Substitutions in a minibinder against ADP-dependent (S)-NAD(P)H-hydrate dehydratase

The target is ADP-dependent (S)-NAD(P)H-hydrate dehydratase from Eubacteriales, possibly one domain of it: MQREITRELVRRLLPGRMAESNKGSYGSVLAAAGSMAYRGAAALCTEGALRGGAGLVYLASVEPVIQLVLSRTPECCACGCRTAANGGIHPQDADALRRWFADRPTVLLAGPGLGESAADVCKALLGRNAPWAGAVLDADALNALAAGKYRGDLPANTIMTPHPGEAARLLGLTVPEVQADREGAAVSLAEKYHCVAVLKGHHTLVAAPGGTVWRNETGNAGLAKGGSGDILAGLTAGLLAAGLKQGRTPENAAVCAVWLHGAAADRCAKRRSMTAMLPGDLFEDLGWILGELGR

The starting minibinder is: MLVFEDKKGGRRARLYFFADRDEDGDVRVNAVVKIEDDDGSSHYLFLRFKADKDISEEELERLAESLFRAAFELLAR

Backbone model:
Amino acid sequence: MQREITRELVRRLLPGRMAESNKGSYGSVLAAAGSMAYRGAAALCTEGALRGGAGLVYLASVEPVIQLVLSRTPECCACGCRTAANGGIHPQDADALRRWFADRPTVLLAGPGLGESAADVCKALLGRNAPWAGAVLDADALNALAAGKYRGDLPANTIMTPHPGEAARLLGLTVPEVQADREGAAVSLAEKYHCVAVLKGHHTLVAAPGGTVWRNETGNAGLAKGGSGDILAGLTAGLLAAGLKQGRTPENAAVCAVWLHGAAADRCAKRRSMTAMLPGDLFEDLGWILGELGR
Amino acid sequence: MLVFEDKKGGRRARLYFFADRDEDGDVRVNAVVKIEDDDGSSHYLFLRFKADKDISEEELERLAESLFRAAFELLAR
Repeated sequence: MQREITRELVRRLLPGRMAESNKGSYGSVLAAAGSMAYRGAAALCTEGALRGGAGLVYLASVEPVIQLVLSRTPECCACGCRTAANGGIHPQDADALRRWFADRPTVLLAGPGLGESAADVCKALLGRNAPWAGAVLDADALNALAAGKYRGDLPANTIMTPHPGEAARLLGLTVPEVQADREGAAVSLAEKYHCVAVLKGHHTLVAAPGGTVWRNETGNAGLAKGGSGDILAGLTAGLLAAGLKQGRTPENAAVCAVWLHGAAADRCAKRRSMTAMLPGDLFEDLGWILGELGR
Repeated sequence: MLVFEDKKGGRRARLYFFADRDEDGDVRVNAVVKIEDDDGSSHYLFLRFKADKDISEEELERLAESLFRAAFELLAR
């Protein structure tokens, strides 16, 4: 049974900002993102995580991606990696990152812009006994999972954000079959992978294990551009990191993320039009929406 | 992955059946049964367990069919 995500629900579920706090109070995100071919995805998802309220955001990527992102967003911390032959993060550096973060409660964000590196990078980061407090898996991390390139026993507090094509691959269905029963597809993803599944599309669905399904009604056609998903993945990771520190659940983070992403897009469309708005324009509107919700 | 679907008396049932081999060689089964009523409401039955590594594809197919039939008969009139 689908329940609508409302403004009042989001207001209640959002992590708070406390008068007595520090950056550790709002958790950390490690974004394994970007490659020589797909650099902008890293910029969008890291800013999304920062705007989602994470106390610290680390970008793990190849040096040209690091330089691009930090020139735009100096608030992001850098974990520079060697460039593998495929243009992405060298898998030995992904192993080193896993060890570096092993004793820190960190949310992993993996997938945006990884390209061909996704299989090796995710295998290194999400192997047995992975130390992550939670995870957000998007884009090429989901494709690698569907292809069996790394283990499907994901960390506790995992959220996946598939679009219908990625969902189809994960479930072994066609895209028309996914779209014919989007609720069943979202529920099946959540059960198969024991995670929160965000099935993107017109009225994005959020499914948690146990059959609970939320329907998001915010958003508009201006989101039908490359990069919108990278922002959503980042925003989800930031909300998860802060939320886990305050006893919130991955379901809470996903519900808030999809609603805020769409609400920010609706505000942005009014000032920039659906045609002219770019994914990065949403960050201003996200700030206004969060302010109106007392955050 | 196996999919079963049937209708009875305005209700629709669908089974999604996933069988994946884990790192130890055991077969992990996840089954999701959705029953959809005439009013569009849905209810779900979930099964998750490990089967022995010796289970055949034919045995898995028979298991999926038996689970679907039992769930459909139990949840339908």

Every structure and outcome here is a computed view of the interface, and none is a laboratory measurement.

1. V3I+S41P comes out behind the starting design in the prediction. Binder V3, on the first strand, only grazes target L173, and S41 has no steady partner. The variant cannot be placed reliably on the target. Proline lacks a backbone NH and may disturb the fourth strand, but this round cannot separate the two substitutions. The starting design remains the running best.

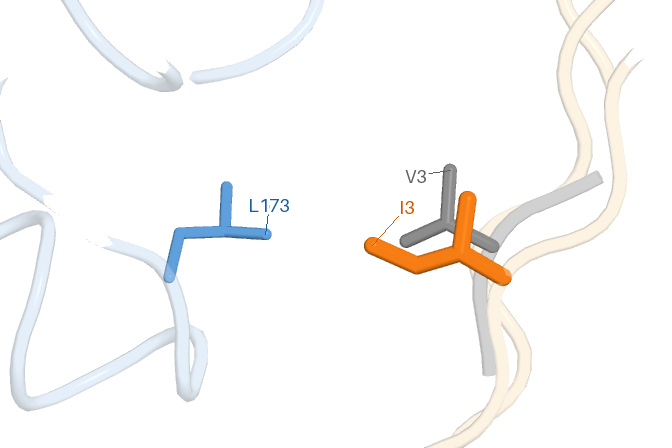
V3I is shown beside target L173, with the old side chain gray, the new one orange and the target blue, as in all the close-ups. Each close-up shows one of several predicted models, with close polar atoms joined by dashes; a bond that most other predictions lack is treated as absent in the text.

2. F18K+Y44D+F46I+R48K is far less likely to bind, by the model, and is dropped. In the running best, F18 lies against target L171, S188 and K192, Y44 hydrogen-bonds to E183 and covers V187, and F46 rests on V187, E191, G210 and G211. R48 engages both the carboxylate and the backbone of E191. The variant has no dependable docking position, plausibly because it removes these rings while putting lysine near target K192 and aspartate near E183, both like-charge pairings.

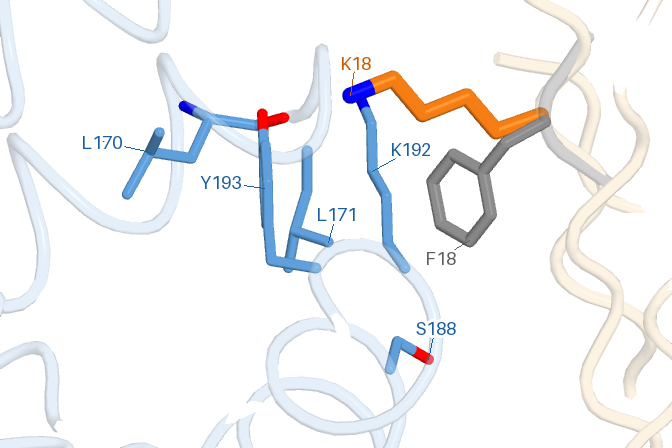
F18K, laid onto the earlier design's pose, is shown with target L171, S188 and K192.

3. Y44I alone is predicted to diminish binding greatly, so the tyrosine stays. On the binder's fourth strand, its ring leans on the target helix at E183 and V187 while its hydroxyl bonds to E183. With isoleucine, the model settles on no clear complex. A shorter, branched hydrocarbon apparently cannot supply the reach, flat surface or polar tip that this site uses.

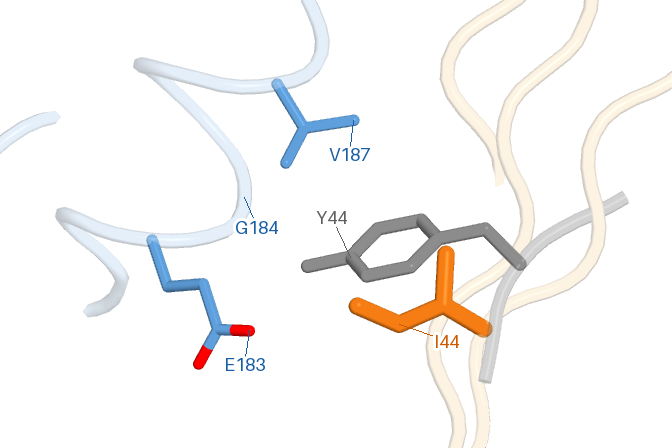
Y44I is shown with target E183, G184 and V187.

4. R14K+Y16F+S42V+D52P comes out ahead in the prediction and becomes the running best. On the second strand, K14 keeps the salt bridge that arginine made with target D181. F16 gives up the tyrosine's hydrogen bond to D181 and settles against G184, where the absence of a side chain lets a ring approach the helix closely. V42, like the serine, only brushes target M1 and E183, and loop position 52 stays free of steady contact. Valine may favor the strand and proline may stiffen the loop, but no single substitution can take the credit.

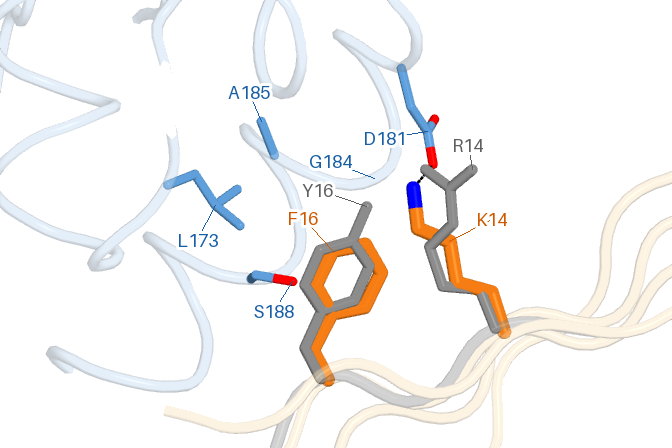
Y16F and R14K are shown with target L173, D181, G184 and S188.

5. With F16T+V42S, predicted binding is much weaker, and neither is kept. Threonine loses the ring's contact with target G184 and only just reaches S188. Position 42 returns to serine with the same marginal contacts. The missing ring is the likelier cause, although the serine may also contribute.

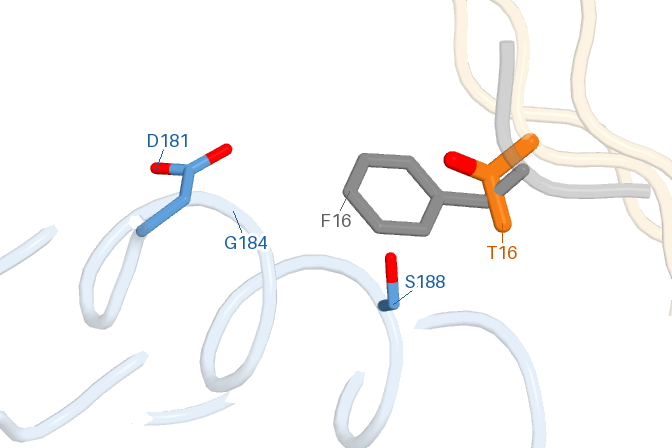
F16T is shown with target D181, G184 and S188.

6. K14L+D20N+E23D+Y44F falls far behind in the prediction and is set aside. The running best has salt bridges from K14 to target D181 and from loop residue E23 to R128 and R151, while D20 sits at the edge of K192. No trustworthy complex emerges for the variant. Leucine cannot pair with D181, asparagine is uncharged, aspartate has less reach than glutamate, and phenylalanine lacks the hydroxyl for E183, so several polar interactions are probably weakened together.

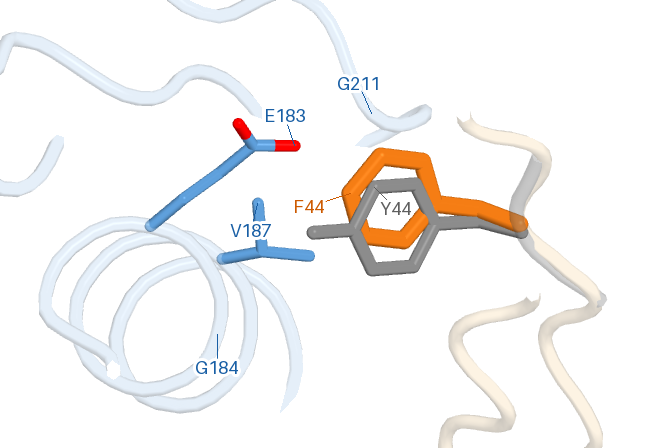
Y44F, superimposed on the earlier design's pose, is shown with target E183, V187 and G211.

7. The model rates K14H+K34Y+Y44F+F46V much less likely to bind, leaving the running best unchanged. Binder K14 and K34, on neighboring strands, both form salt bridges with target D181, and their replacements are largely neutral. Position 44 again loses its hydroxyl, and valine is small for the patch around V187 and G211 that F46 covers. The variant's placement is uncertain, and any of these losses could be responsible.

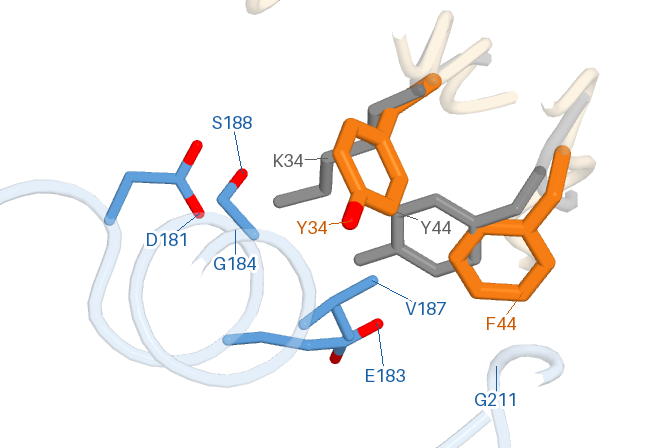
K34Y and Y44F, overlaid on the earlier design's pose, are shown with target D181, E183 and V187.

8. M1G is predicted to boost binding substantially and joins the running best. The binder's N-terminal methionine rests its side chain on target L171 and L173, whereas glycine hydrogen-bonds backbone to backbone with L171 and G172. Binder V3 and F16 now both lie against L173, and D20 gains a salt bridge to K192. Removing the bulky side chain seems to let the end of the chain draw in and its neighbors seat more closely.

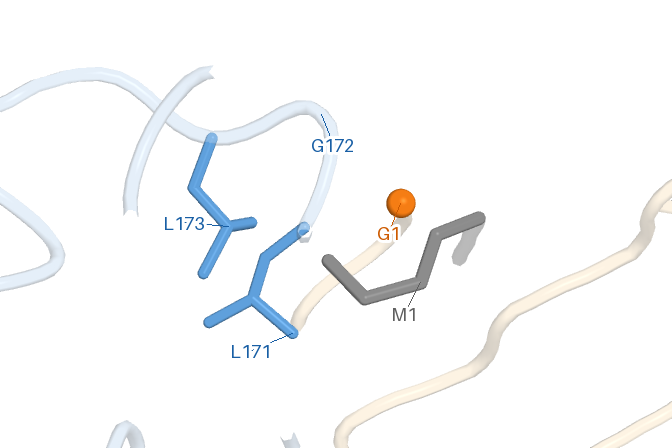
M1G is shown with target L171, G172 and L173.

9. K34H makes predicted binding far weaker, so lysine is retained. Histidine still hydrogen-bonds to target D181 from the third strand, but the salt bridge is gone. Farther away, binder E23 no longer lies along R151, and D24 loses a salt bridge to R128. A short, mostly neutral side chain appears to be a poor partner for this aspartate, and the distant losses suggest that the binder shifts as a result.

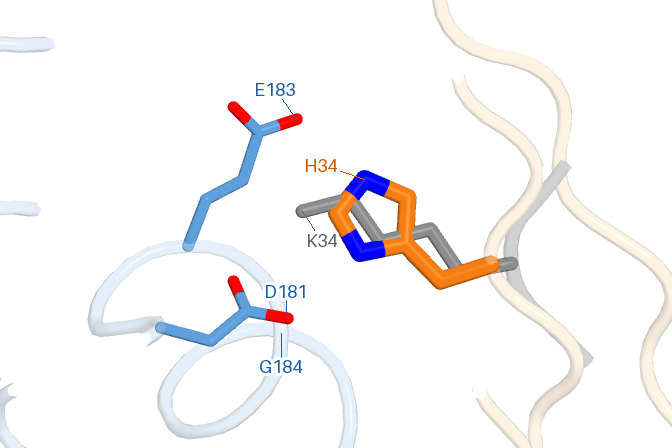
K34H is shown with target D181, E183 and G184.

10. V3I+L75A is more likely to bind, by the model, and both substitutions are carried forward. Isoleucine keeps valine's contact with target L173 and, being slightly larger, also reaches E177. Position 75, in the binder's helix, has no steady target contact before or after. The added contact is a plausible explanation, though an indirect effect of L75A is possible. V3I also appeared in round 1, so that setback may reflect S41P or the methionine then at position 1.

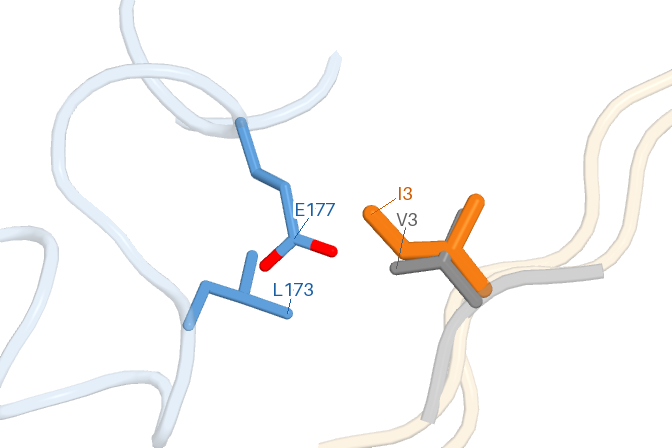
V3I is shown with target L173 and E177.

11. I3E+F16Y+E23Q+V32A comes out well behind in the prediction and is discarded, with no convincing bound arrangement. Glutamate puts a negative charge where I3 meets target L173 and the acidic E177. Glutamine cannot make E23's salt bridge to R151, and alanine offers less surface than V32 presents to S188 and E191. Tyrosine at 16 was compatible with a defined complex in the starting design, so the other substitutions are more suspect.

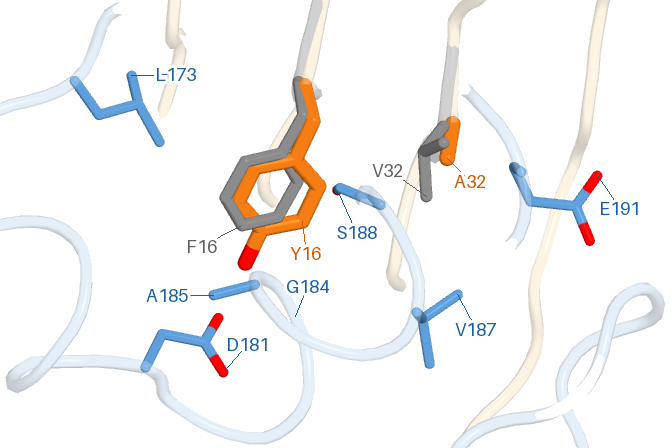
F16Y and V32A, placed on the earlier design's pose, are shown with target L173, G184, S188 and E191.

12. G1L+K14H+F18I+F46Y is predicted to diminish binding sharply and is not adopted. The model finds no reliable fit, so the reasons are inferred from the old contacts. Leucine restores bulk where G1 bonds to the backbone of target L171 and G172, histidine probably forfeits K14's salt bridge to D181, and isoleucine removes the ring lying across L171, S188 and K192. The new hydroxyl at 46 may also crowd the turn at G210 and G211.

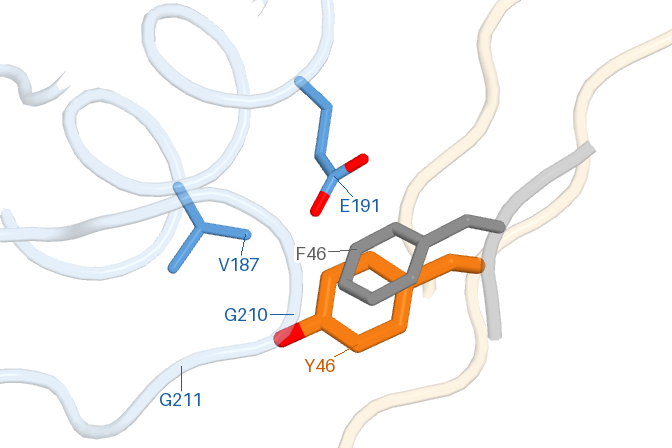
F46Y is shown with target V187, E191, G210 and G211.

13. For R28V+N30Y+V42D+Y44F, predicted binding is considerably weaker, and the running best stands. V28 loses arginine's faint contact with target D153, while Y30 lies against K192 as asparagine did. D42 brings a negative charge close to target E183, and F44 keeps the ring's contacts with E183 and V187 but loses the hydrogen bond. Binder F16 picks up contact with D181 and K34 a salt bridge to E183, while R48 loses its bond to the E191 backbone. Repulsion and lost hydrogen bonds probably outweigh those gains.

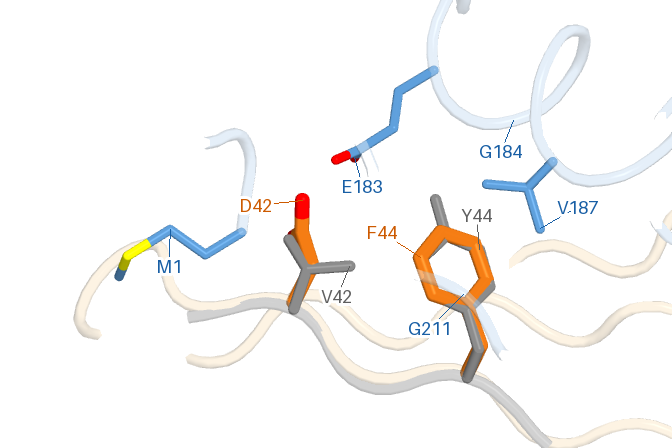
Y44F and V42D are shown with target M1, E183 and V187.

14. F4L+V33I comes out about level in the prediction and is not carried forward. Neither strand position makes steady contact with the target, before or after. Binder N30 loses its contact with K192 and the Y44 ring eases away from E183, with little apparent cost. Conservative hydrophobic exchanges at these positions seem to be tolerated.

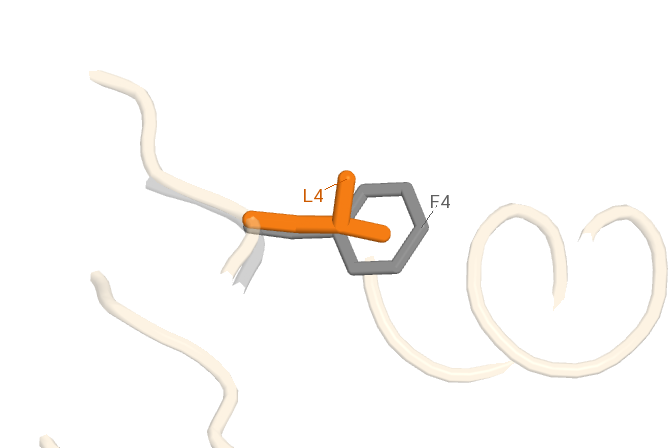
F4L is shown with no target residue close enough to be drawn.

The best design overall is that of round 10, which carries M1G+V3I+R14K+Y16F+S42V+D52P+L75A. Its interface is confidently modelled, and its predicted binding is far stronger than that of the starting design.

Its sequence is: GLIFEDKKGGRRAKLFFFADRDEDGDVRVNAVVKIEDDDGSVHYLFLRFKAPKDISEEELERLAESLFRAAFELAAR

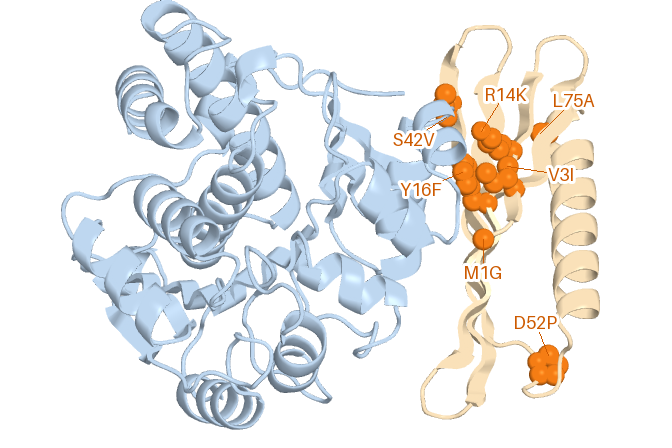
The whole final complex is shown with the target pale blue, the binder pale orange and the side chains that differ from the start as orange spheres.

For this target, the predictions favor a binder sheet laid across the helix running from E183 to K192, with nonpolar side chains over the helix and complementary charges around it. On the binder, that means phenylalanine at 16 over target G184 and L173, at 18 against L171, S188 and K192, and at 46 over V187, E191, G210 and G211, with V32 filling in between. Position 44 favors tyrosine, which offers a ring to V187 and a hydroxyl to E183. At the N-terminus, glycine allows backbone bonding to target L171 and G172, and isoleucine at 3 reaches L173 and E177.

Around that core, the model favors long, positive side chains at binder 14 and 34 for target D181, acidic ones at 20 and 23 for K192 and R151, and arginine at 48 for E191. The evidence is most direct for G1, K34 and Y44, each tested by a single substitution, while the other preferences rest on contacts and grouped changes. The predictions argue against bulk at position 1, neutral partners for D181, shrinking the aromatic side chains, losing the hydroxyl at 44, and placing acidic residues beside target E177 or E183.